Q: How does a binder cover a greasy patch of leucine, valine and isoleucine while suiting the charged residues around it? That is the problem at this site on the bacterial DNA-binding protein HU.

The target sequence is: MREAKEVVGKTELAVALVDTLGVTKKDATEVINAVFGHISREAAGGKKVRIHGFGTFQVKHKEARIARNPMTGAEVNVPAKDVLVFKASNMSPGLNSTGRHISTEEFL

The starting 78-residue minibinder is: PSFPEILGRDLARIIRENGYHDLARAIERAIRRGSIRELDEAYKRVARRVLRERPSRDFFAMVFWYYLIFLPWLRANQ

A: It has to balance packing against polar contacts. All structures and binding effects here are computed by a model, not measured. Each variant is built on the running best, initially the starting design, and compared with it. Mutations always refer to the binder.

Q: What does Arg54Gln/Arg75Lys do?

A: Arg54, in a loop, forms salt bridges with target Asp27 and Glu30, while Arg75, in helix 4, grazes target Ala16. The predicted effect is negative. No reliable pose emerges, but losing the charge pairing may contribute.

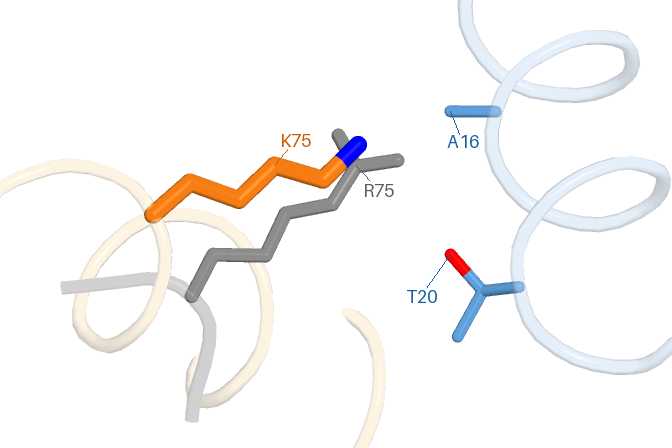
Arg75Lys near target Ala16 and Thr20, with the old side chain gray, the new one orange and target residues blue. These views use one predicted model apiece and draw its polar contacts as dashes; the text follows the consensus of the predictions, so the two can differ.

Q: And Arg54Met/Leu68Ala?

A: Besides that bridging arginine, this replaces helix 4's Leu68, which rests against target Leu17, Ile32 and Val35. The variant underperforms in silico. Its placement is uncertain, though it plausibly sacrifices both charge pairing and nonpolar burial.

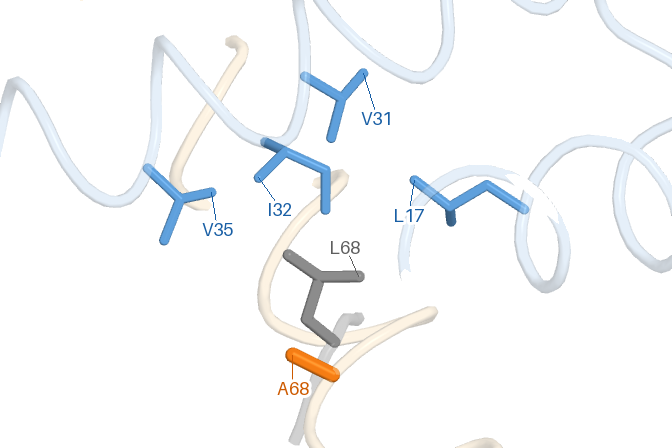
Leu68Ala, overlaid on the earlier pose, near target Leu17, Ile32 and Val35.

Q: What about Phe60His/Ala61Ile?

A: In helix 4, Phe60 covers target Val31 and Ala34, and Ala61 meets target His38. Binding is predicted to be weaker. There is no dependable pose; histidine may be too polar here, or isoleucine too bulky.

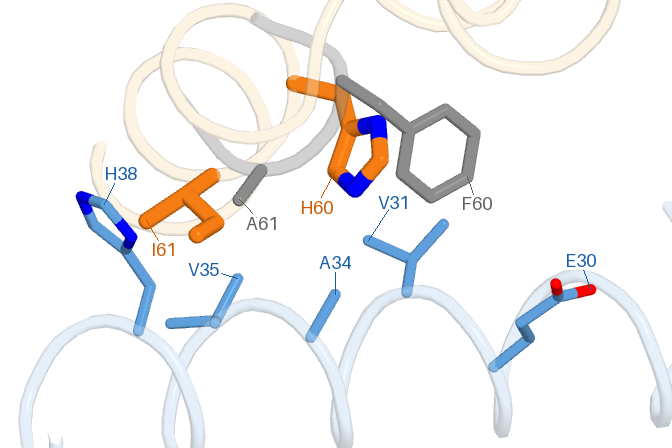
Phe60His/Ala61Ile near target Val31, Ala34 and His38.

Q: How does Ile69Leu/Trp73Val fare?

A: Further along helix 4, Ile69 touches target Ile51, while Trp73 has no steady partner. Predicted binding is about the same, and the mutations are not kept. The pose is too uncertain to explain why.

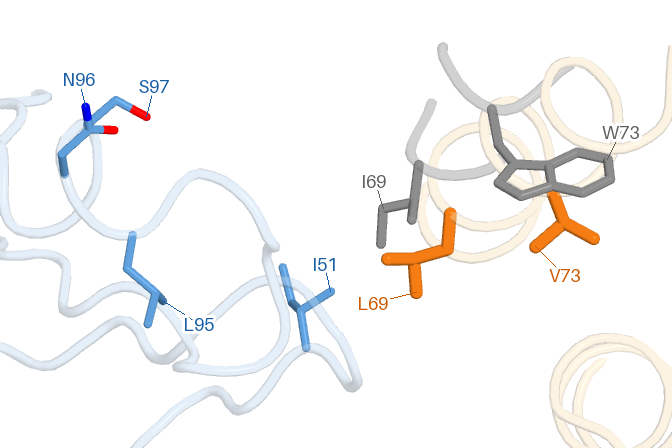
Ile69Leu/Trp73Val near target Ile51 and Leu95.

Q: And Ala61Asp/Leu71Gln?

A: Ala61 lies against target His38, and helix 4's Leu71 against target Ala16 and Thr20. The pair is predicted to diminish binding. No clear pose results, but burying polar groups at either spot could be costly.

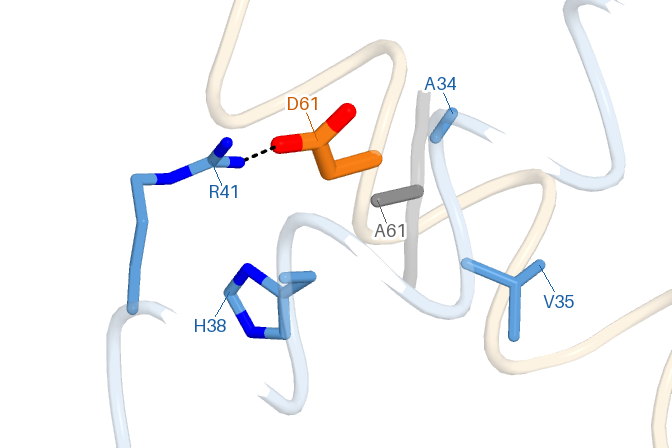
Ala61Asp near target Ala34, His38 and Arg41.

Q: What happens with Leu51Phe/Arg75Ala?

A: Leu51, in helix 3, contacts target Val23, and Arg75 brushes target Ala16. This variant underperforms in silico, so the starting design remains the running best. Without a trustworthy pose, the cause is unclear.

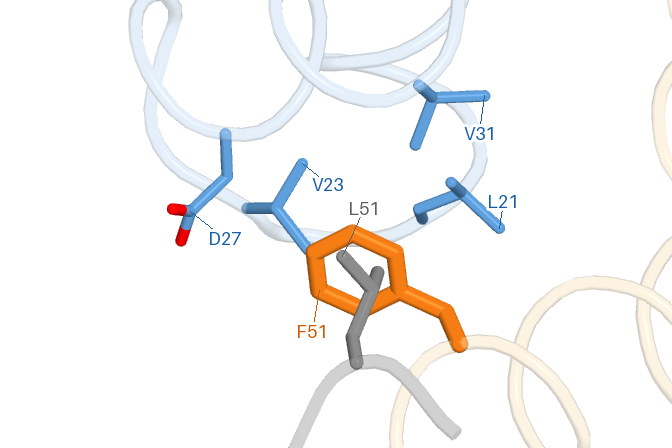
Leu51Phe near target Leu21 and Val23.

Q: What about Ala47Val/Phe64Met/Trp65Leu?

A: Helix 3's Ala47 touches target Leu21. In helix 4, Phe64 meets target Val31, and Trp65 spans target Val35, His38, Ile39, Val49 and Ile51. The variant is predicted to bind far more tightly and becomes the running best. Val47 and Met64 keep the same partners, while Leu65 covers just target Val35, Ile39 and Ile51. Binder Phe3, Asp10 and Tyr66 gain contacts with target Phe54, His52 and Ile51, respectively. Slimmer side chains on helix 4 may let the binder settle better, though no single mutation can be credited.

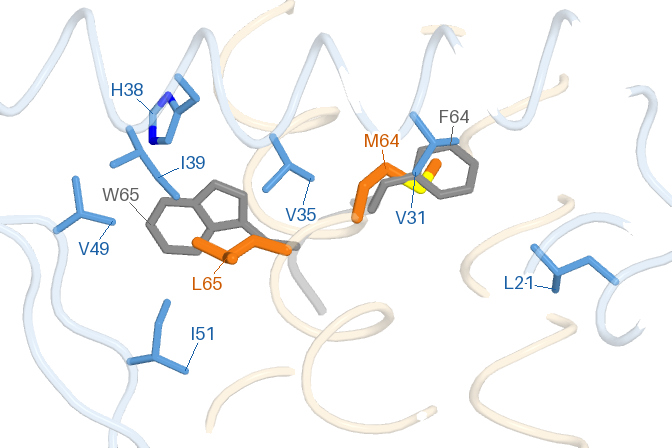
Phe64Met/Trp65Leu near target Val31, Val35 and Ile51.

Q: And Glu38Lys/Pro72Gly?

A: Neither Glu38, in helix 3, nor Pro72, in helix 4, steadily touches the target. The predicted effect is positive, and both mutations carry forward. The new residues also lack steady contacts, but binder Lys44 and Tyr67 gain hydrogen bonds to target Thr20. Removing proline might relax the helix, or the charge reversal might help indirectly.

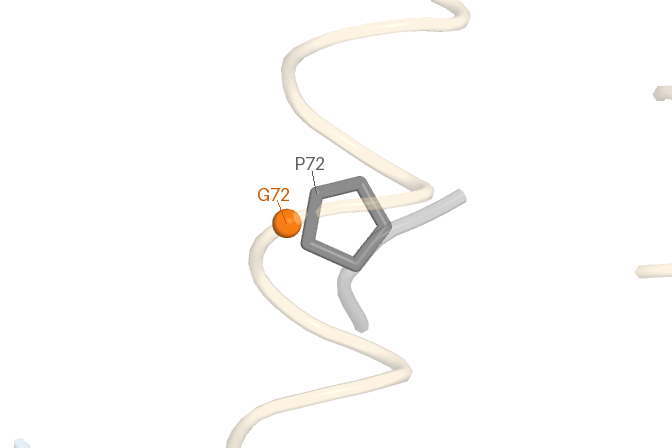
Pro72Gly, with no target residue close enough to draw.

Q: What does Ser2Pro/Ile14Tyr do?

A: Ser2, in a loop, and Ile14, in helix 1, have no steady target partners. The variant outperforms in silico and becomes the running best. Neither replacement gains a partner, but binder Phe60, Met62 and Leu71 pick up target Val31, Val49 and Ala16, respectively, while binder Phe3 leaves target Gly53. The benefit is presumably indirect.

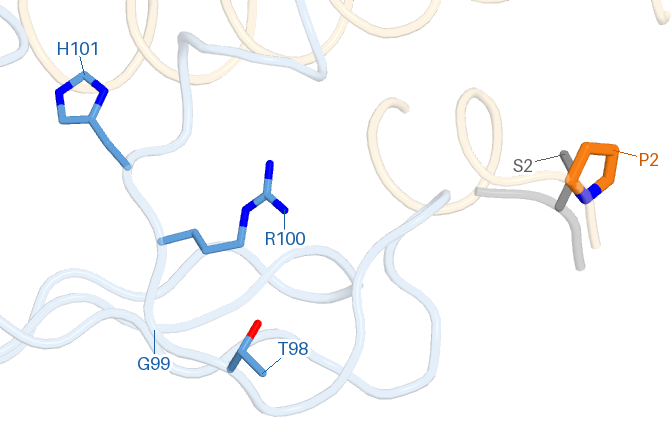
Ser2Pro near target Thr98, Gly99, Arg100 and His101.

Q: How about Met62Gln/Gly72Arg?

A: Met62, in helix 4, lies on target His38 and Val49; Gly72 has no stable contact. The predicted effect is strongly negative. Gln62 hydrogen-bonds to target His38 but loses the packing, Arg72 grazes target Pro93 and Leu95, and binder Tyr67 loses target Thr20. The new hydrogen bond apparently cannot repay those losses.

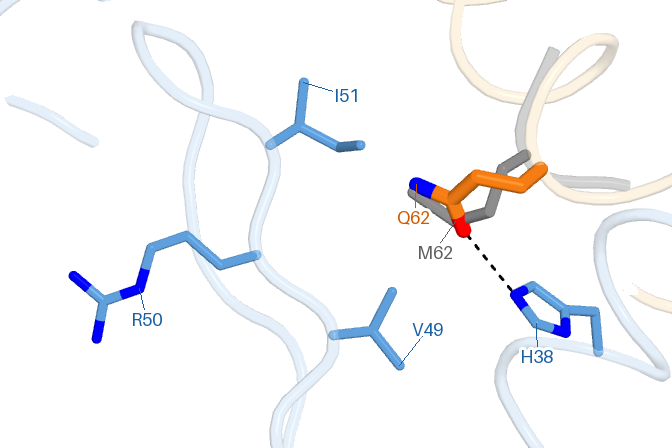
Met62Gln near target His38 and Val49.

Q: And Leu65Val/Gly72Val?

A: Leu65 sits against target Val35 and Ile51, while Gly72 is unengaged. The variant is predicted to bind far more weakly. Val65 keeps those partners and Val72 skims target Leu13, but binder Phe60 loses target Val31, and binder Tyr67 loses target Thr20. Valine branches close to the backbone, which suits helices poorly and may unsettle helix 4 at either position.

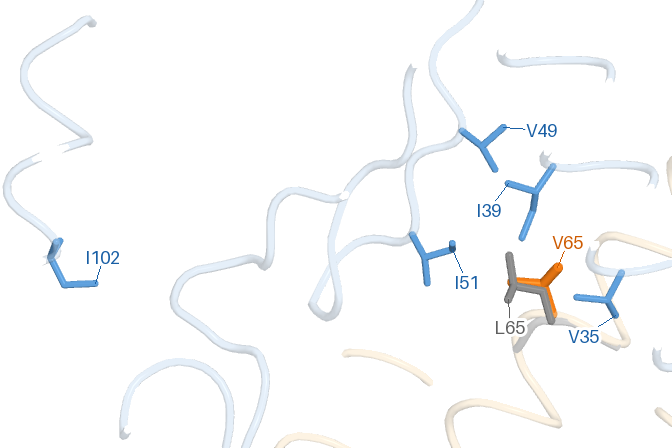
Leu65Val near target Val35 and Ile51.

Q: What comes of Arg54Pro/Tyr66Asn?

A: Arg54 pairs with target Asp27 and Glu30, and helix 4's Tyr66 leans on target Ile51. The mutations are predicted to diminish binding sharply. Pro54 has no steady contact, Asn66 scarcely reaches its partner, and binder Asp10 and Lys44 lose hydrogen bonds to the target backbone. Lost salt bridges and lost packing could both matter.

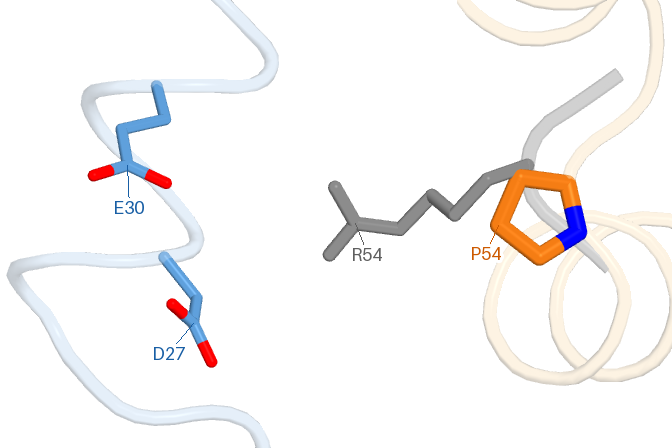
Arg54Pro near target Asp27 and Glu30.

Q: What about Arg48Trp/Ala61Ile/Leu68Asp?

A: Helix 3's Arg48 hydrogen-bonds to the backbone of target Leu21. Ala61 touches target Ala34 and His38, and Leu68 touches target Leu17 and Val35. The variant underperforms badly in silico. No reliable pose emerges; a carboxylate facing nonpolar residues is one suspect, alongside added bulk and a lost hydrogen bond.

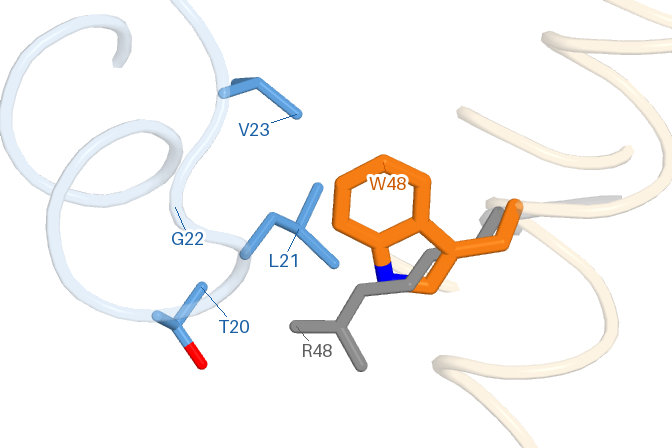
Arg48Trp, overlaid on the earlier pose, near target Leu21 and Val23.

Q: And Phe60Met/Leu65Arg?

A: Phe60 covers target Val31 and Ala34, and Leu65 covers target Val35 and Ile51. Predicted binding is much weaker. The pose is unresolved, but burying arginine's charge would probably be costly, and losing the ring may add to that.

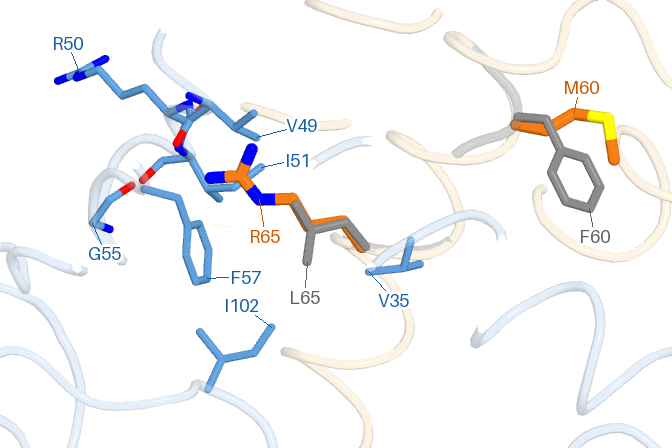
Phe60Met/Leu65Arg, overlaid on the earlier pose, near target Val35, Val49 and Ile51.

Q: How does Phe3Leu/Arg75Lys fare?

A: Helix 1's Phe3 nestles against target Phe54, Ser92 and Pro93, and Arg75 now rests on target Ala16. The predicted effect is negative. Leu3 contacts target Gly53 instead, Lys75 only grazes its partner, and binder Asp10 loses its hydrogen bond to target His52. The aromatic ring may fill its niche better than leucine.

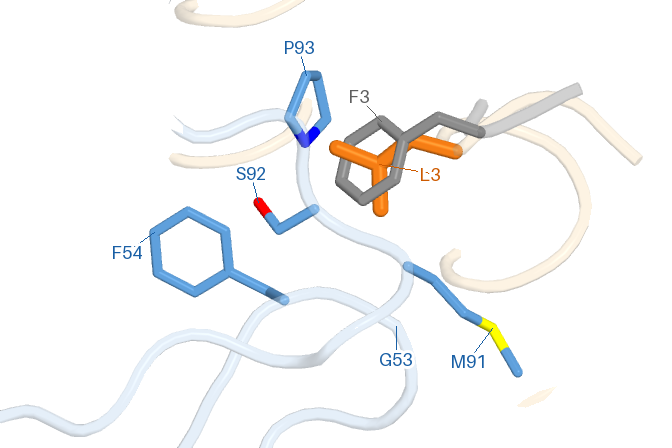
Phe3Leu near target Gly53, Phe54 and Pro93.

Q: What does Tyr67Phe/Gly72Arg do?

A: Tyr67, in helix 4, contacts target Leu17, Thr20 and Leu21 and hydrogen-bonds to that threonine; Gly72 has no partner. The variant is predicted to bind more weakly. Phe67 keeps the packing without the hydrogen bond, and Arg72 finds no steady contact. Binder Ile6 loses target Met91, although binder Asp58 gains a hydrogen bond to target His38. Either the missing hydroxyl or the replaced glycine could be responsible.

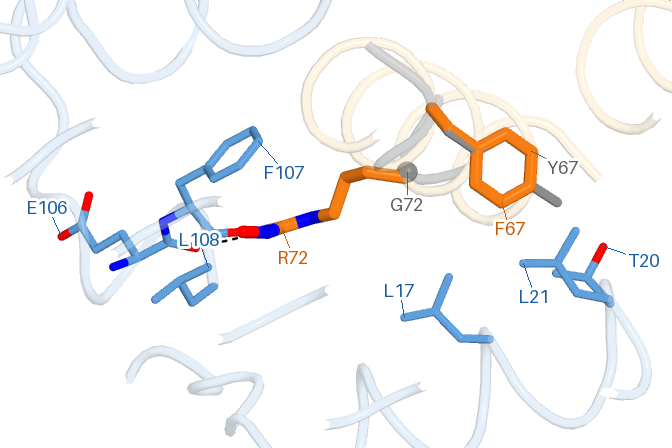
Tyr67Phe/Gly72Arg near target Leu17, Thr20 and Leu21.

Q: And Arg57Lys/Met64Phe?

A: Helix 4's Arg57 lies against target Arg41 despite their like charges, and Met64 touches target Val31. The predicted effect is roughly neutral, so the running best stands. Lys57 disengages, while Phe64 keeps the valine contact. Binder Asp58 gains a hydrogen bond and binder Lys44 loses one. Position 64 seems to accept either side chain, unless opposing effects cancel.

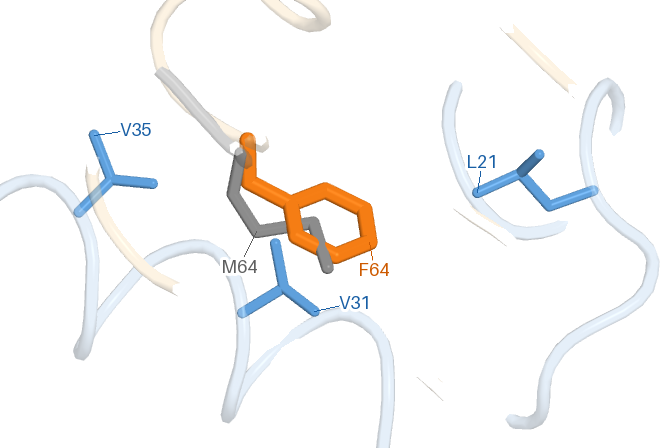
Met64Phe near target Leu21, Val31 and Val35.

Q: What about Ile69Ala/Gly72Leu?

A: Ile69 presses on target Ile51 and Phe54, while Gly72 makes no lasting contact. The pair is predicted to diminish binding greatly. There is no dependable pose, but alanine may leave a gap, or leucine may crowd its surroundings.

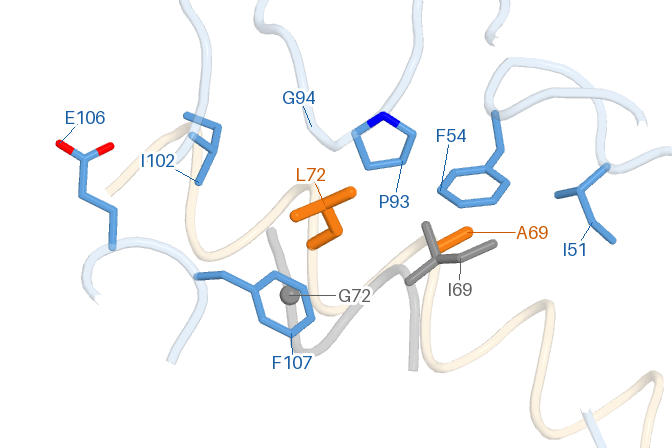
Ile69Ala/Gly72Leu near target Ile51, Phe54 and Pro93.

Q: Which design is best overall?

A: The one carrying Ser2Pro/Ile14Tyr/Glu38Lys/Ala47Val/Phe64Met/Trp65Leu/Pro72Gly. It is predicted to bind far more tightly than the start, with a confidently modelled interface.

Its sequence is: PPFPEILGRDLARYIRENGYHDLARAIERAIRRGSIRKLDEAYKRVVRRVLRERPSRDFFAMVMLYYLIFLGWLRANQ

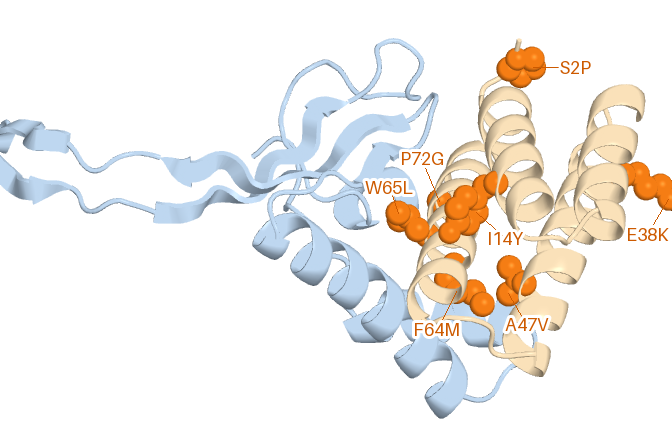
The whole final complex, with the target pale blue, the binder pale orange and side chains that differ from the start as orange spheres.

Q: So what does this target want from a binder?

A: Because the mutations come in groups, individual preferences are inferences. The predictions favor a nonpolar face on binder helix 4, with Phe60, a small Ala61, Met62, methionine or phenylalanine at 64, Leu65, Tyr66, Leu68, Ile69 and Leu71. Binder Val47 and an aromatic Phe3 extend that surface.

Around it, they favor specific polar partners: binder Arg54 for target Asp27 and Glu30, binder Tyr67's hydroxyl for target Thr20, and binder Asp10, Lys44 and Arg48 for the target backbone. Glycine is favored at binder position 72, despite having no steady contact. The changes to avoid in the binder are putting charged or polar groups into the nonpolar face, enlarging Ala61, trimming Leu68 or Ile69 to alanine, and removing Arg54's charge.